# Side-chain replacements in a nanobody against an HTH asnC-type domain-containing protein

The target is a bacterial HTH asnC-type domain-containing protein.

Target sequence: MYQIDKLDKEIVNLLMKDGRLSAAFIARTIRGVSERAVRYRIDRMVEAGVIRISAIVNPKSIGFNVVADVMLEVEADSLQDVAHRMALYECVSYVAYAIGDTDLSVQVIARDNNEVYRFVIEVIGKTPGVRKTSTMIVPQVLKDVYQWHIPTASFRYDMPEDRSS

Starting nanobody, numbered sequentially along the chain: QVQLVESGGGLVQAGGSLRLSCAASGFTSSNYVVHWYRQAPGKEREWVAAINSGGDLTHYADSVKGRFTISRDNAKNTVYLQMNSLKPEDTAVYYCNVPGFFFRPKGGSYWGQGTQVTVSA

Computed backbone of the complex, before any changes:
Amino acid sequence: MYQIDKLDKEIVNLLMKDGRLSAAFIARTIRGVSERAVRYRIDRMVEAGVIRISAIVNPKSIGFNVVADVMLEVEADSLQDVAHRMALYECVSYVAYAIGDTDLSVQVIARDNNEVYRFVIEVIGKTPGVRKTSTMIVPQVLKDVYQWHIPTASFRYDMPEDRSS
Amino acid sequence: QVQLVESGGGLVQAGGSLRLSCAASGFTSSNYVVHWYRQAPGKEREWVAAINSGGDLTHYADSVKGRFTISRDNAKNTVYLQMNSLKPEDTAVYYCNVPGFFFRPKGGSYWGQGTQVTVSA
């Protein structure tokens, strides 16, 4: 398990707002840390797989106006196969195993409701092992996963002054 | 007109190899997922493998995992199924399939005619 510290958390939270921020800018913003130390920590976190720096597309800006959450009930011995097959489709923005009344959660991003309907009927519903689907159209996303910040309250004792460089 | 044509089938001894091709024509882009299915006489069609449009994500049925490799060459609009360590149980007609979600206004799926693979003991 990677041991994220207070400085790593502050760097990550800044990069989550704008991944193009320079190490120099981050060092000036945090205060008490060198540009070299910031670069080192970013590189270490990327290499360890703690963060990935990438572009985030706004689907509506390019004509993909519909988000749908599709809940799947799946035969127990088919669960992994169905999940991996759903992950092959570009219109599927995530696939997650679920615990509760459904077995998989699949999100579809499409141009219109008709595309969602056709994908659910012709692809998801015809995938061997899928017993039932339940589709909910999502009219607006107020906060997305990339807007999550590492909570500062997650430290038991925060040390507000850190003399390391 | 969208068409899928399989080739590369034939007779091979157990332990041997074959490479199947699925040539796609009539598509305006390579933006489609391709599946391979197979059907032995008297049995239901079974799913074998799939590959996404970019070729970087693949999935295999347990019965072929480690022996079969799916790949694609988007410049040629062709998907391949490399079949190694073939067993008599792999004897079947092999079909490629493209779900029709991406191709308006026509719904449904596209299937090729199939290519026979026979593995002798």
């Amino acid at each position: 398990m990677y041991q994220i510290d207070k400085l790593d958390k502050e760097i990550v939270n800044l990069l989550m707002k704008d991944g193009r921020l320079s190490a120099a800018f981050i060092a000036r913003t945090i205060r008490g840390v060198s540009e070299r130390a910031v670069r080192y920590r970013i590189d270490r976190m990327v290499e360890a797989g703690v963060i990935r720096i990438s572009a985030i597309v706004n689907p509506k800006s390019i004509g993909f106006n519909v988000v749908a959450d599709v809940m799947l009930e799946v035969e127990a011995d088919s669960l992994q196969d169905v999940a991996h097959r759903m992950a092959l489709y570009e219109c599927v923005s995530y696939v997650a195993y679920a615990i509760g009344d459904t077995d998989l959660s699949v999100q579809v991003i499409a141009r219109d409701n008709n595309e969602v309907y056709r994908f659910v009927i012709e692809v998801i519903g015809k995938t061997p092992g899928v017993r039932k689907t339940s589709t909910m159209i999502v009219p607006q996303v107020l906060k997305d996963v990339y807007q999550w910040h590492i909570p500062t309250a997650s430290f038991r004792y925060d040390m507000p002054e850190d003399r390391s460089s | 007109q969208v068409q899928l044509v399989e080739s590369g089938g034939g007779l091979v001894q157990a332990g041997g190899s074959l490479r199947l091709s699925c040539a796609a024509s009539g598509f305006t882009s390579s933006n489609y997922v391709v599946h391979w299915y197979r059907q032995a006489p008297g049995k239901e069609r079974e799913w074998v493998a799939a590959i996404n449009s970019g070729g970087d994500l693949t999935h295999y049925a347990d019965s072929v995992k480690g022996r079969f490799t799916i790949s694609r060459d988007n410049a040629k609009n062709t998907v391949y199924l490399q079949m190694n360590s073939l067993k008599p149980e792999d004897t079947a007609v092999y079909y490629c399939n493209v779900p029709g979600f991406f191709f308006r206004p026509k719904g449904g799926s596209y299937w090729g005619q199939g290519t026979q693979v026979t593995v002798s003991a």

All structures and binding effects described here are predicted by computation, and none has been measured.

## The Glu90 and Tyr89 region

The first candidate changes binder serine 53 to arginine in CDR2 and phenylalanine 101 to tyrosine in CDR3. Ser53 hydrogen-bonds to target Glu90, while Phe101 rests against target Cys91, Glu115, Arg118 and Phe119. Predicted affinity falls sharply, and the starting sequence remains the working design. The variant cannot be placed reliably on the target. Arginine may be too long for the space beside Glu90, but the two effects are not separated.

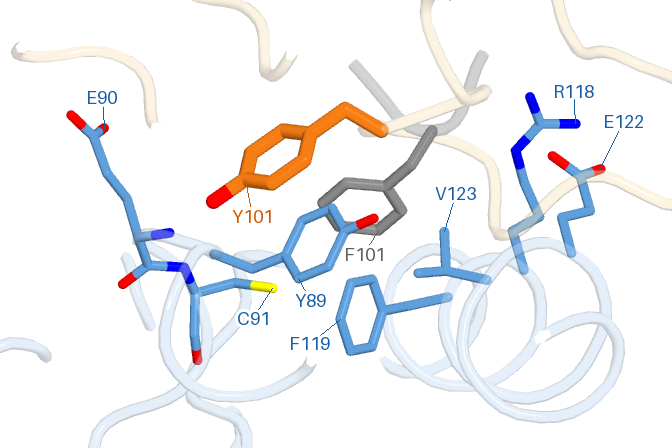
Phenylalanine 101 to tyrosine, overlaid on the earlier design's pose near target Cys91, Arg118 and Phe119, with the old side chain gray, the new one orange and target residues blue. Throughout, dashed lines are the polar contacts of just the one model drawn; the text goes by what most predictions agree on, which may be fewer bonds.

The next candidate changes asparagine 31 to serine in CDR1 and phenylalanine 103 to serine in CDR3. Asn31 hydrogen-bonds to target Glu90, and Phe103 only grazes target Arg118. Computed binding goes up, and both replacements are kept. Ser31 retains the hydrogen bond, Ser103 makes no lasting contact, and binder Phe102 leaves target Tyr89. A shorter hydrogen-bond donor or the removal of a little-used aromatic ring may help, though the contacts do not settle this.

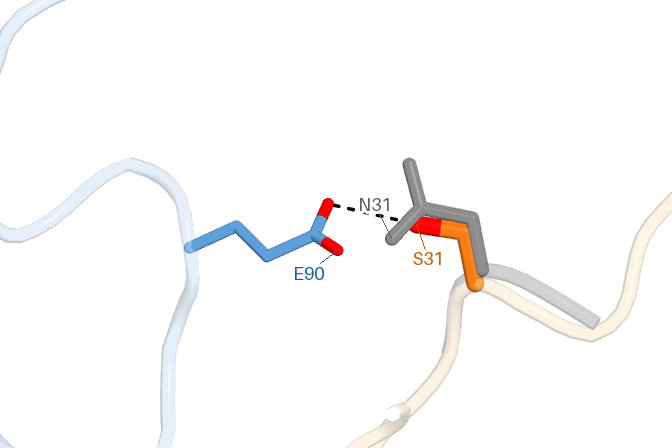
Asparagine 31 to serine, beside target Glu90.

In CDR3, proline 99 to valine is paired with serine 109 to valine. Pro99 lightly brushes target Tyr89 and Val123, while Ser109 has no consistent partner. The pair is predicted to improve binding and enters the working design. Val99 sits against Tyr89, and Val109 just reaches target Glu122 and Val123. Better nonpolar packing on the tyrosine ring is a plausible cause, although either valine could contribute.

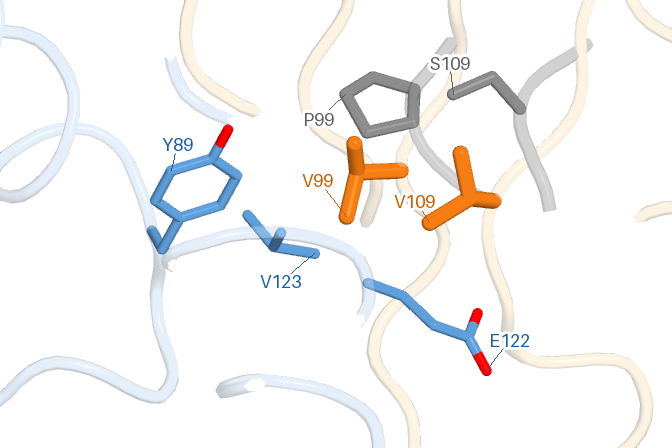
Proline 99 to valine and serine 109 to valine, with target Tyr89, Glu122 and Val123.

## Loop positions around the interface

Another CDR3 candidate changes phenylalanine 101 to tyrosine and serine 103 to glutamine. In the current working design, neither residue holds a stable contact with the target. Predicted affinity is essentially unchanged, and the pair is not adopted. Tyr101 lies against target Cys91, Ala110, Glu115 and Phe119 and hydrogen-bonds to the backbone of Glu115 and Val116, while Gln103 stays unengaged. The cost of burying polar groups may offset these contacts. Tolerance of tyrosine here suggests that Arg53 is the larger problem in the first candidate, although the backgrounds differ.

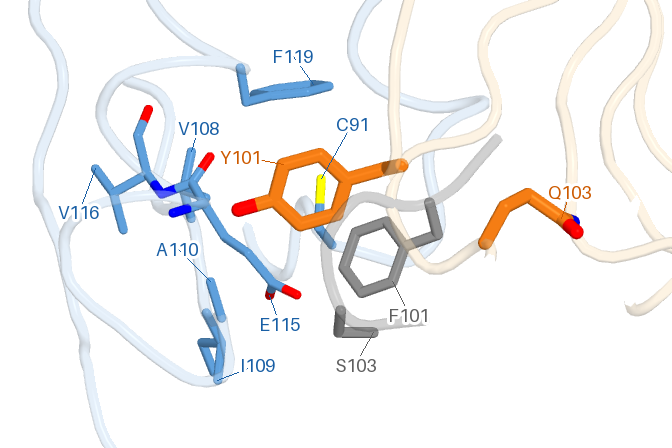
Phenylalanine 101 to tyrosine and serine 103 to glutamine, with target Cys91, Ala110, Glu115, Val116 and Phe119.

Valine 34 to alanine shortens a CDR1 residue that does not engage the target. Computed binding stays about level, and Val34 is retained. Alanine also finds no partner, which probably explains the neutral result.

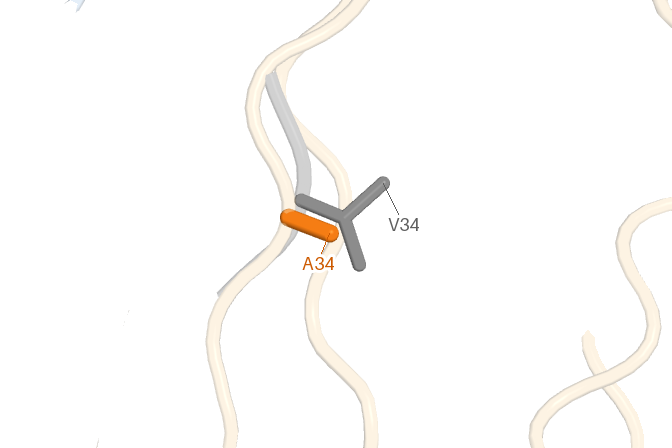
Valine 34 to alanine, with no target residue near enough to show.

Isoleucine 51 to valine trims a CDR2 residue in marginal contact with target Leu88. Predicted affinity hardly moves, so Ile51 stays. Valine makes the same faint contact, suggesting that the extra methyl group adds little.

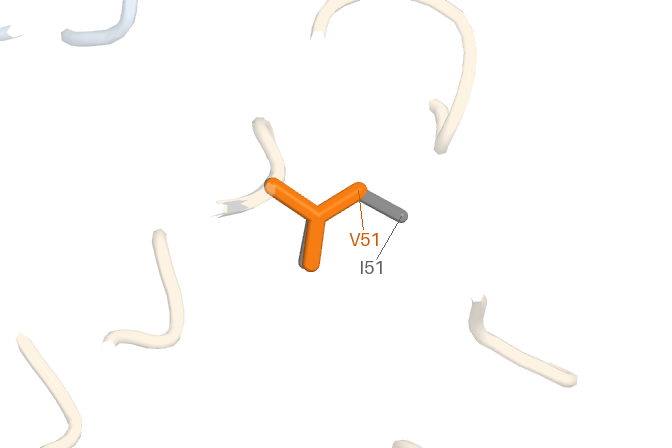
Isoleucine 51 to valine, with no target residue within drawing range.

## The surface from Leu88 to Glu90

Valine 33 to methionine in CDR1 is combined with asparagine 52 to tyrosine in CDR2. Val33 lies against target Leu88 and Tyr89, and Asn52 also meets Leu88. The combination is predicted to impair binding severely and is dropped. No dependable bound arrangement emerges. Two larger side chains may crowd the same leucine, but neither can be blamed individually.

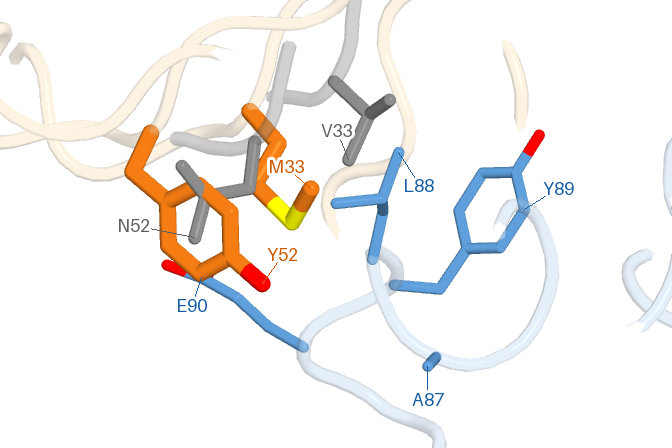
Valine 33 to methionine and asparagine 52 to tyrosine, with target Ala87, Leu88, Tyr89 and Glu90.

A further candidate changes valine 33 to proline and serine 103 to proline. Val33 covers target Leu88 and Tyr89, whereas Ser103 has no regular contact. Computed binding goes down steeply, and neither proline is kept. The position of the bound nanobody becomes uncertain. Proline removes a backbone hydrogen-bond donor and restricts the chain, so either loop could be distorted.

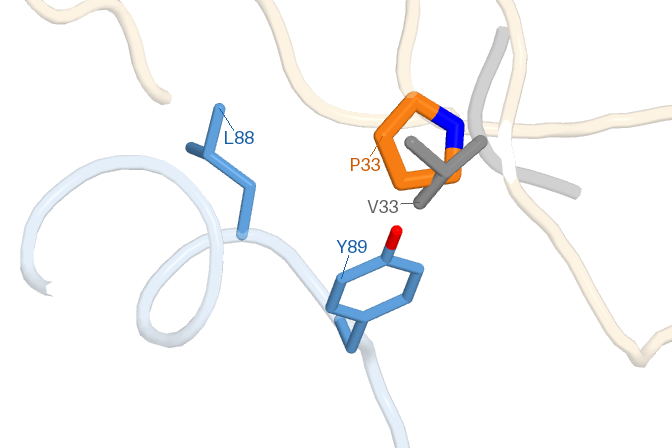
Valine 33 to proline, beside target Leu88 and Tyr89.

Valine 99 to threonine comes with serine 103 to threonine. Of the original pair, only Val99 engages the target, at Tyr89. Predicted affinity falls, leaving the working design as it is. Thr99 still meets Tyr89, and Thr103 gains no partner. Threonine resembles valine in shape but carries a hydroxyl in place of a methyl, which may suit the ring less well, although an effect from position 103 cannot be excluded.

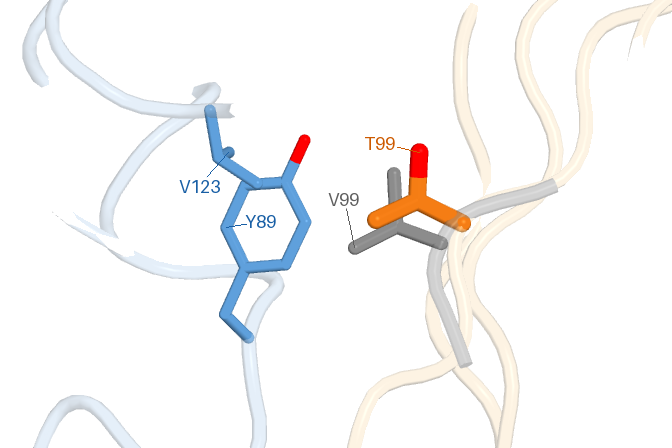
Valine 99 to threonine, with target Tyr89 and Val123.

Serine 31 to arginine is then tested together with valine 99 to threonine. Ser31 hydrogen-bonds to target Glu90, and Val99 rests on target Tyr89. Computed binding goes down by a wide margin, and both replacements are discarded. The modelled complex is too uncertain to assign contacts. The loss exceeds that of the previous Thr99 candidate, suggesting that arginine fits poorly near Glu90 despite its complementary charge.

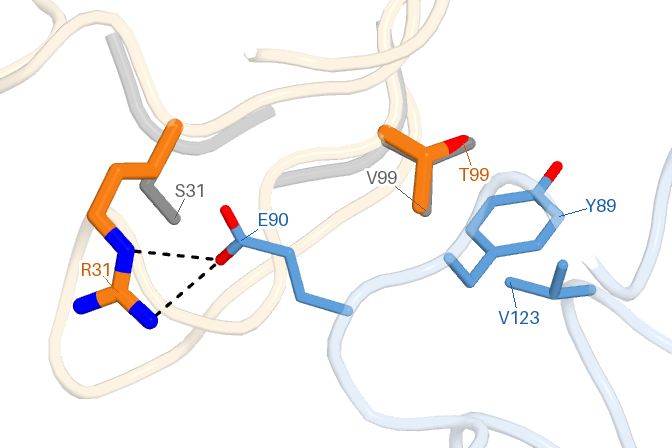
Valine 99 to threonine and serine 31 to arginine, with target Tyr89, Glu90 and Val123.

## CDR3 contacts and the CDR1 flank

Glycine 108 to arginine alters a CDR3 residue that skims target Arg118. The replacement is predicted to impair binding, and Gly108 stays. Arg108 finds no stable partner. Binder Phe101 gains contact with target Ala110 and Glu115, while binder Phe102 loses its contact with Glu115. Repulsion from Arg118 or the loss of glycine's flexibility may rearrange the loop.

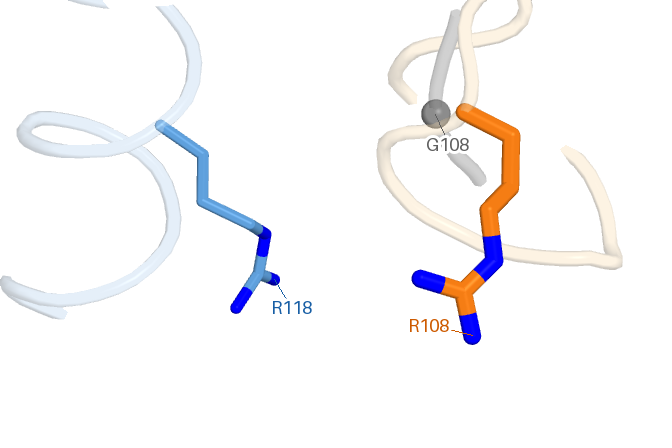
Glycine 108 to arginine, near target Arg118.

Phenylalanine 101 to aspartate replaces a ring that has no persistent target contact in the working design. Predicted affinity rises, and Asp101 is carried forward. It forms a salt bridge with target Arg111, although it also lies near the like-charged target Glu115. Binder Phe102 exchanges its contact with Glu115 for one with target Glu122. The new charge pair, perhaps aided by this shift, appears to outweigh the repulsion.

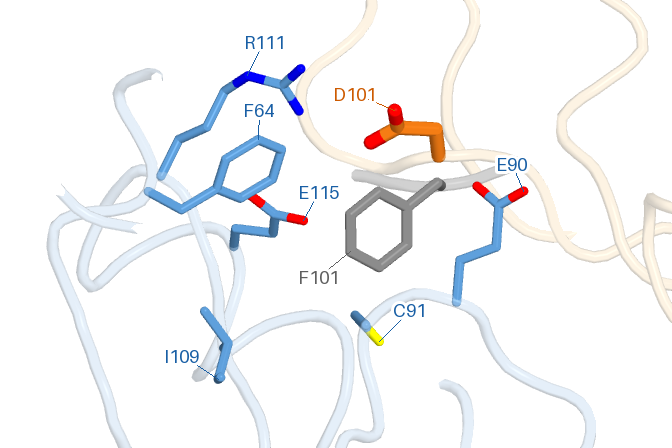
Phenylalanine 101 to aspartate, with target Glu90, Cys91, Arg111 and Glu115.

Valine 99 to methionine lengthens the side chain lying against target Tyr89. Predicted affinity falls markedly, so Val99 is retained. Met99 reaches both Tyr89 and target Val123, but binder His59 no longer packs against target Asp81, and binder Phe102 parts from target Glu122. Binder Asp101 also moves away from target Glu115. The longer side chain may act as a wedge, adding local contact at the expense of the wider fit.

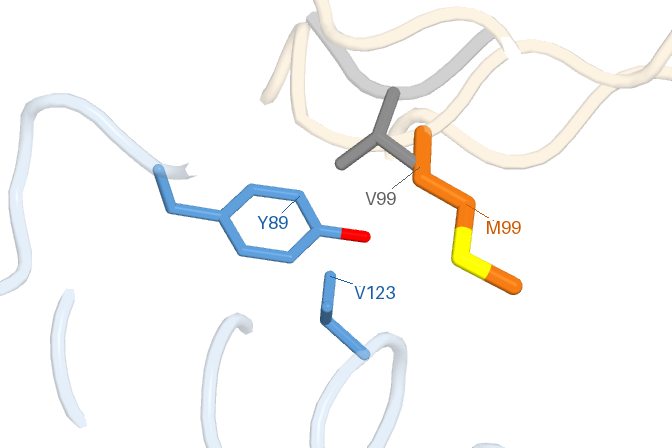
Valine 99 to methionine, with target Tyr89 and Val123.

Aspartate 101 to phenylalanine is paired with serine 103 to proline. Both original residues now engage target Arg111, Asp101 by its salt bridge and Ser103 by a hydrogen bond and close packing. Computed binding goes down substantially, and the pair is set aside. Phe101 touches target Cys91 and Pro103 leans on Arg111. Binder Phe102 gains a backbone hydrogen bond to Arg111 but leaves target Glu122, and binder His59 loses its packing with target Asp81. The missing polar side-chain bonds to Arg111 are a likely cause, possibly compounded by a stiffer loop.

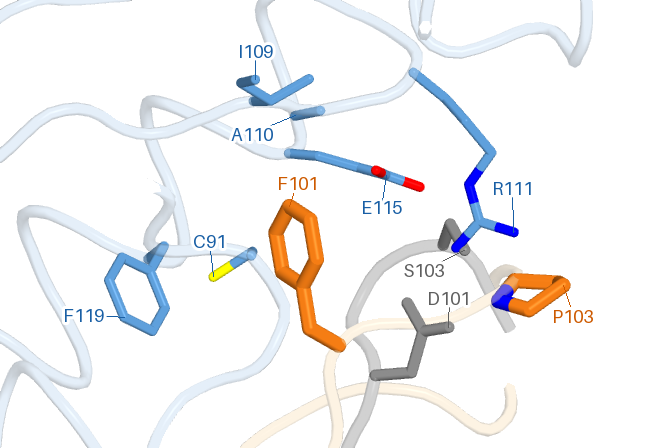
Aspartate 101 to phenylalanine and serine 103 to proline, with target Cys91, Arg111 and Glu115.

Serine 29 to asparagine changes a CDR1 residue with no sustained target contact. Predicted affinity is about the same, and Ser29 remains. Asn29 is equally unengaged, consistent with a position outside the interface.

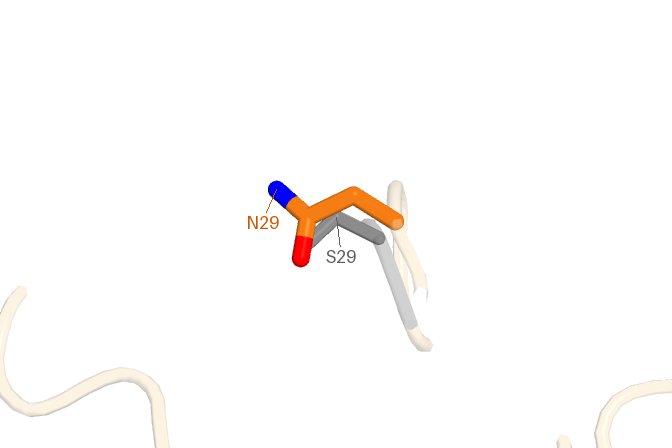
Serine 29 to asparagine, with no target residue close enough to appear.

## The whole interface

The best design carries asparagine 31 to serine, proline 99 to valine, phenylalanine 101 to aspartate, phenylalanine 103 to serine and serine 109 to valine. Its computed binding is far better than that of the starting nanobody, and its interface is modelled with moderate confidence.

Final sequence: QVQLVESGGGLVQAGGSLRLSCAASGFTSSSYVVHWYRQAPGKEREWVAAINSGGDLTHYADSVKGRFTISRDNAKNTVYLQMNSLKPEDTAVYYCNVVGDFSRPKGGVYWGQGTQVTVSA

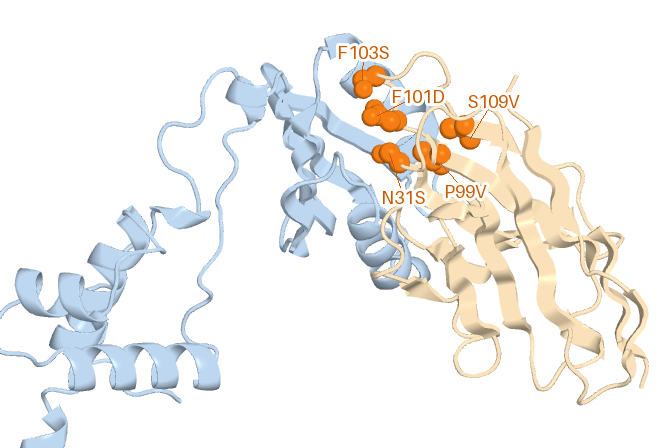
The final complex, with the target pale blue, the binder pale orange and side chains that differ from the start as orange spheres.

The predictions favor compact nonpolar side chains at binder positions 33 and 99, over the target's Leu88 and Tyr89 patch, and small hydrogen-bond donors at 31 and 53, facing target Glu90. In CDR3, they favor aspartate at 101 with serine at 103 beside target Arg111, while binder Phe102 covers target Arg118, Phe119, Glu122 and Val123.

The modelled interface also uses binder Asn52 at target Leu88, binder His35 at target Tyr89, framework Tyr37 and Trp47 at target Arg85, and binder His59 at target Asp81 and His84. None of these, nor Phe102, is varied on its own, so their preferences remain open.

The predictions disfavor methionine at binder position 99 and arginine at 108. Paired replacements also argue, less directly, against arginine at 31 or 53, added bulk at 33 and 52, threonine at 99, and proline at 33 or 103. Overall, predicted binding to this target benefits more from well-matched size and charge than from additional contacts.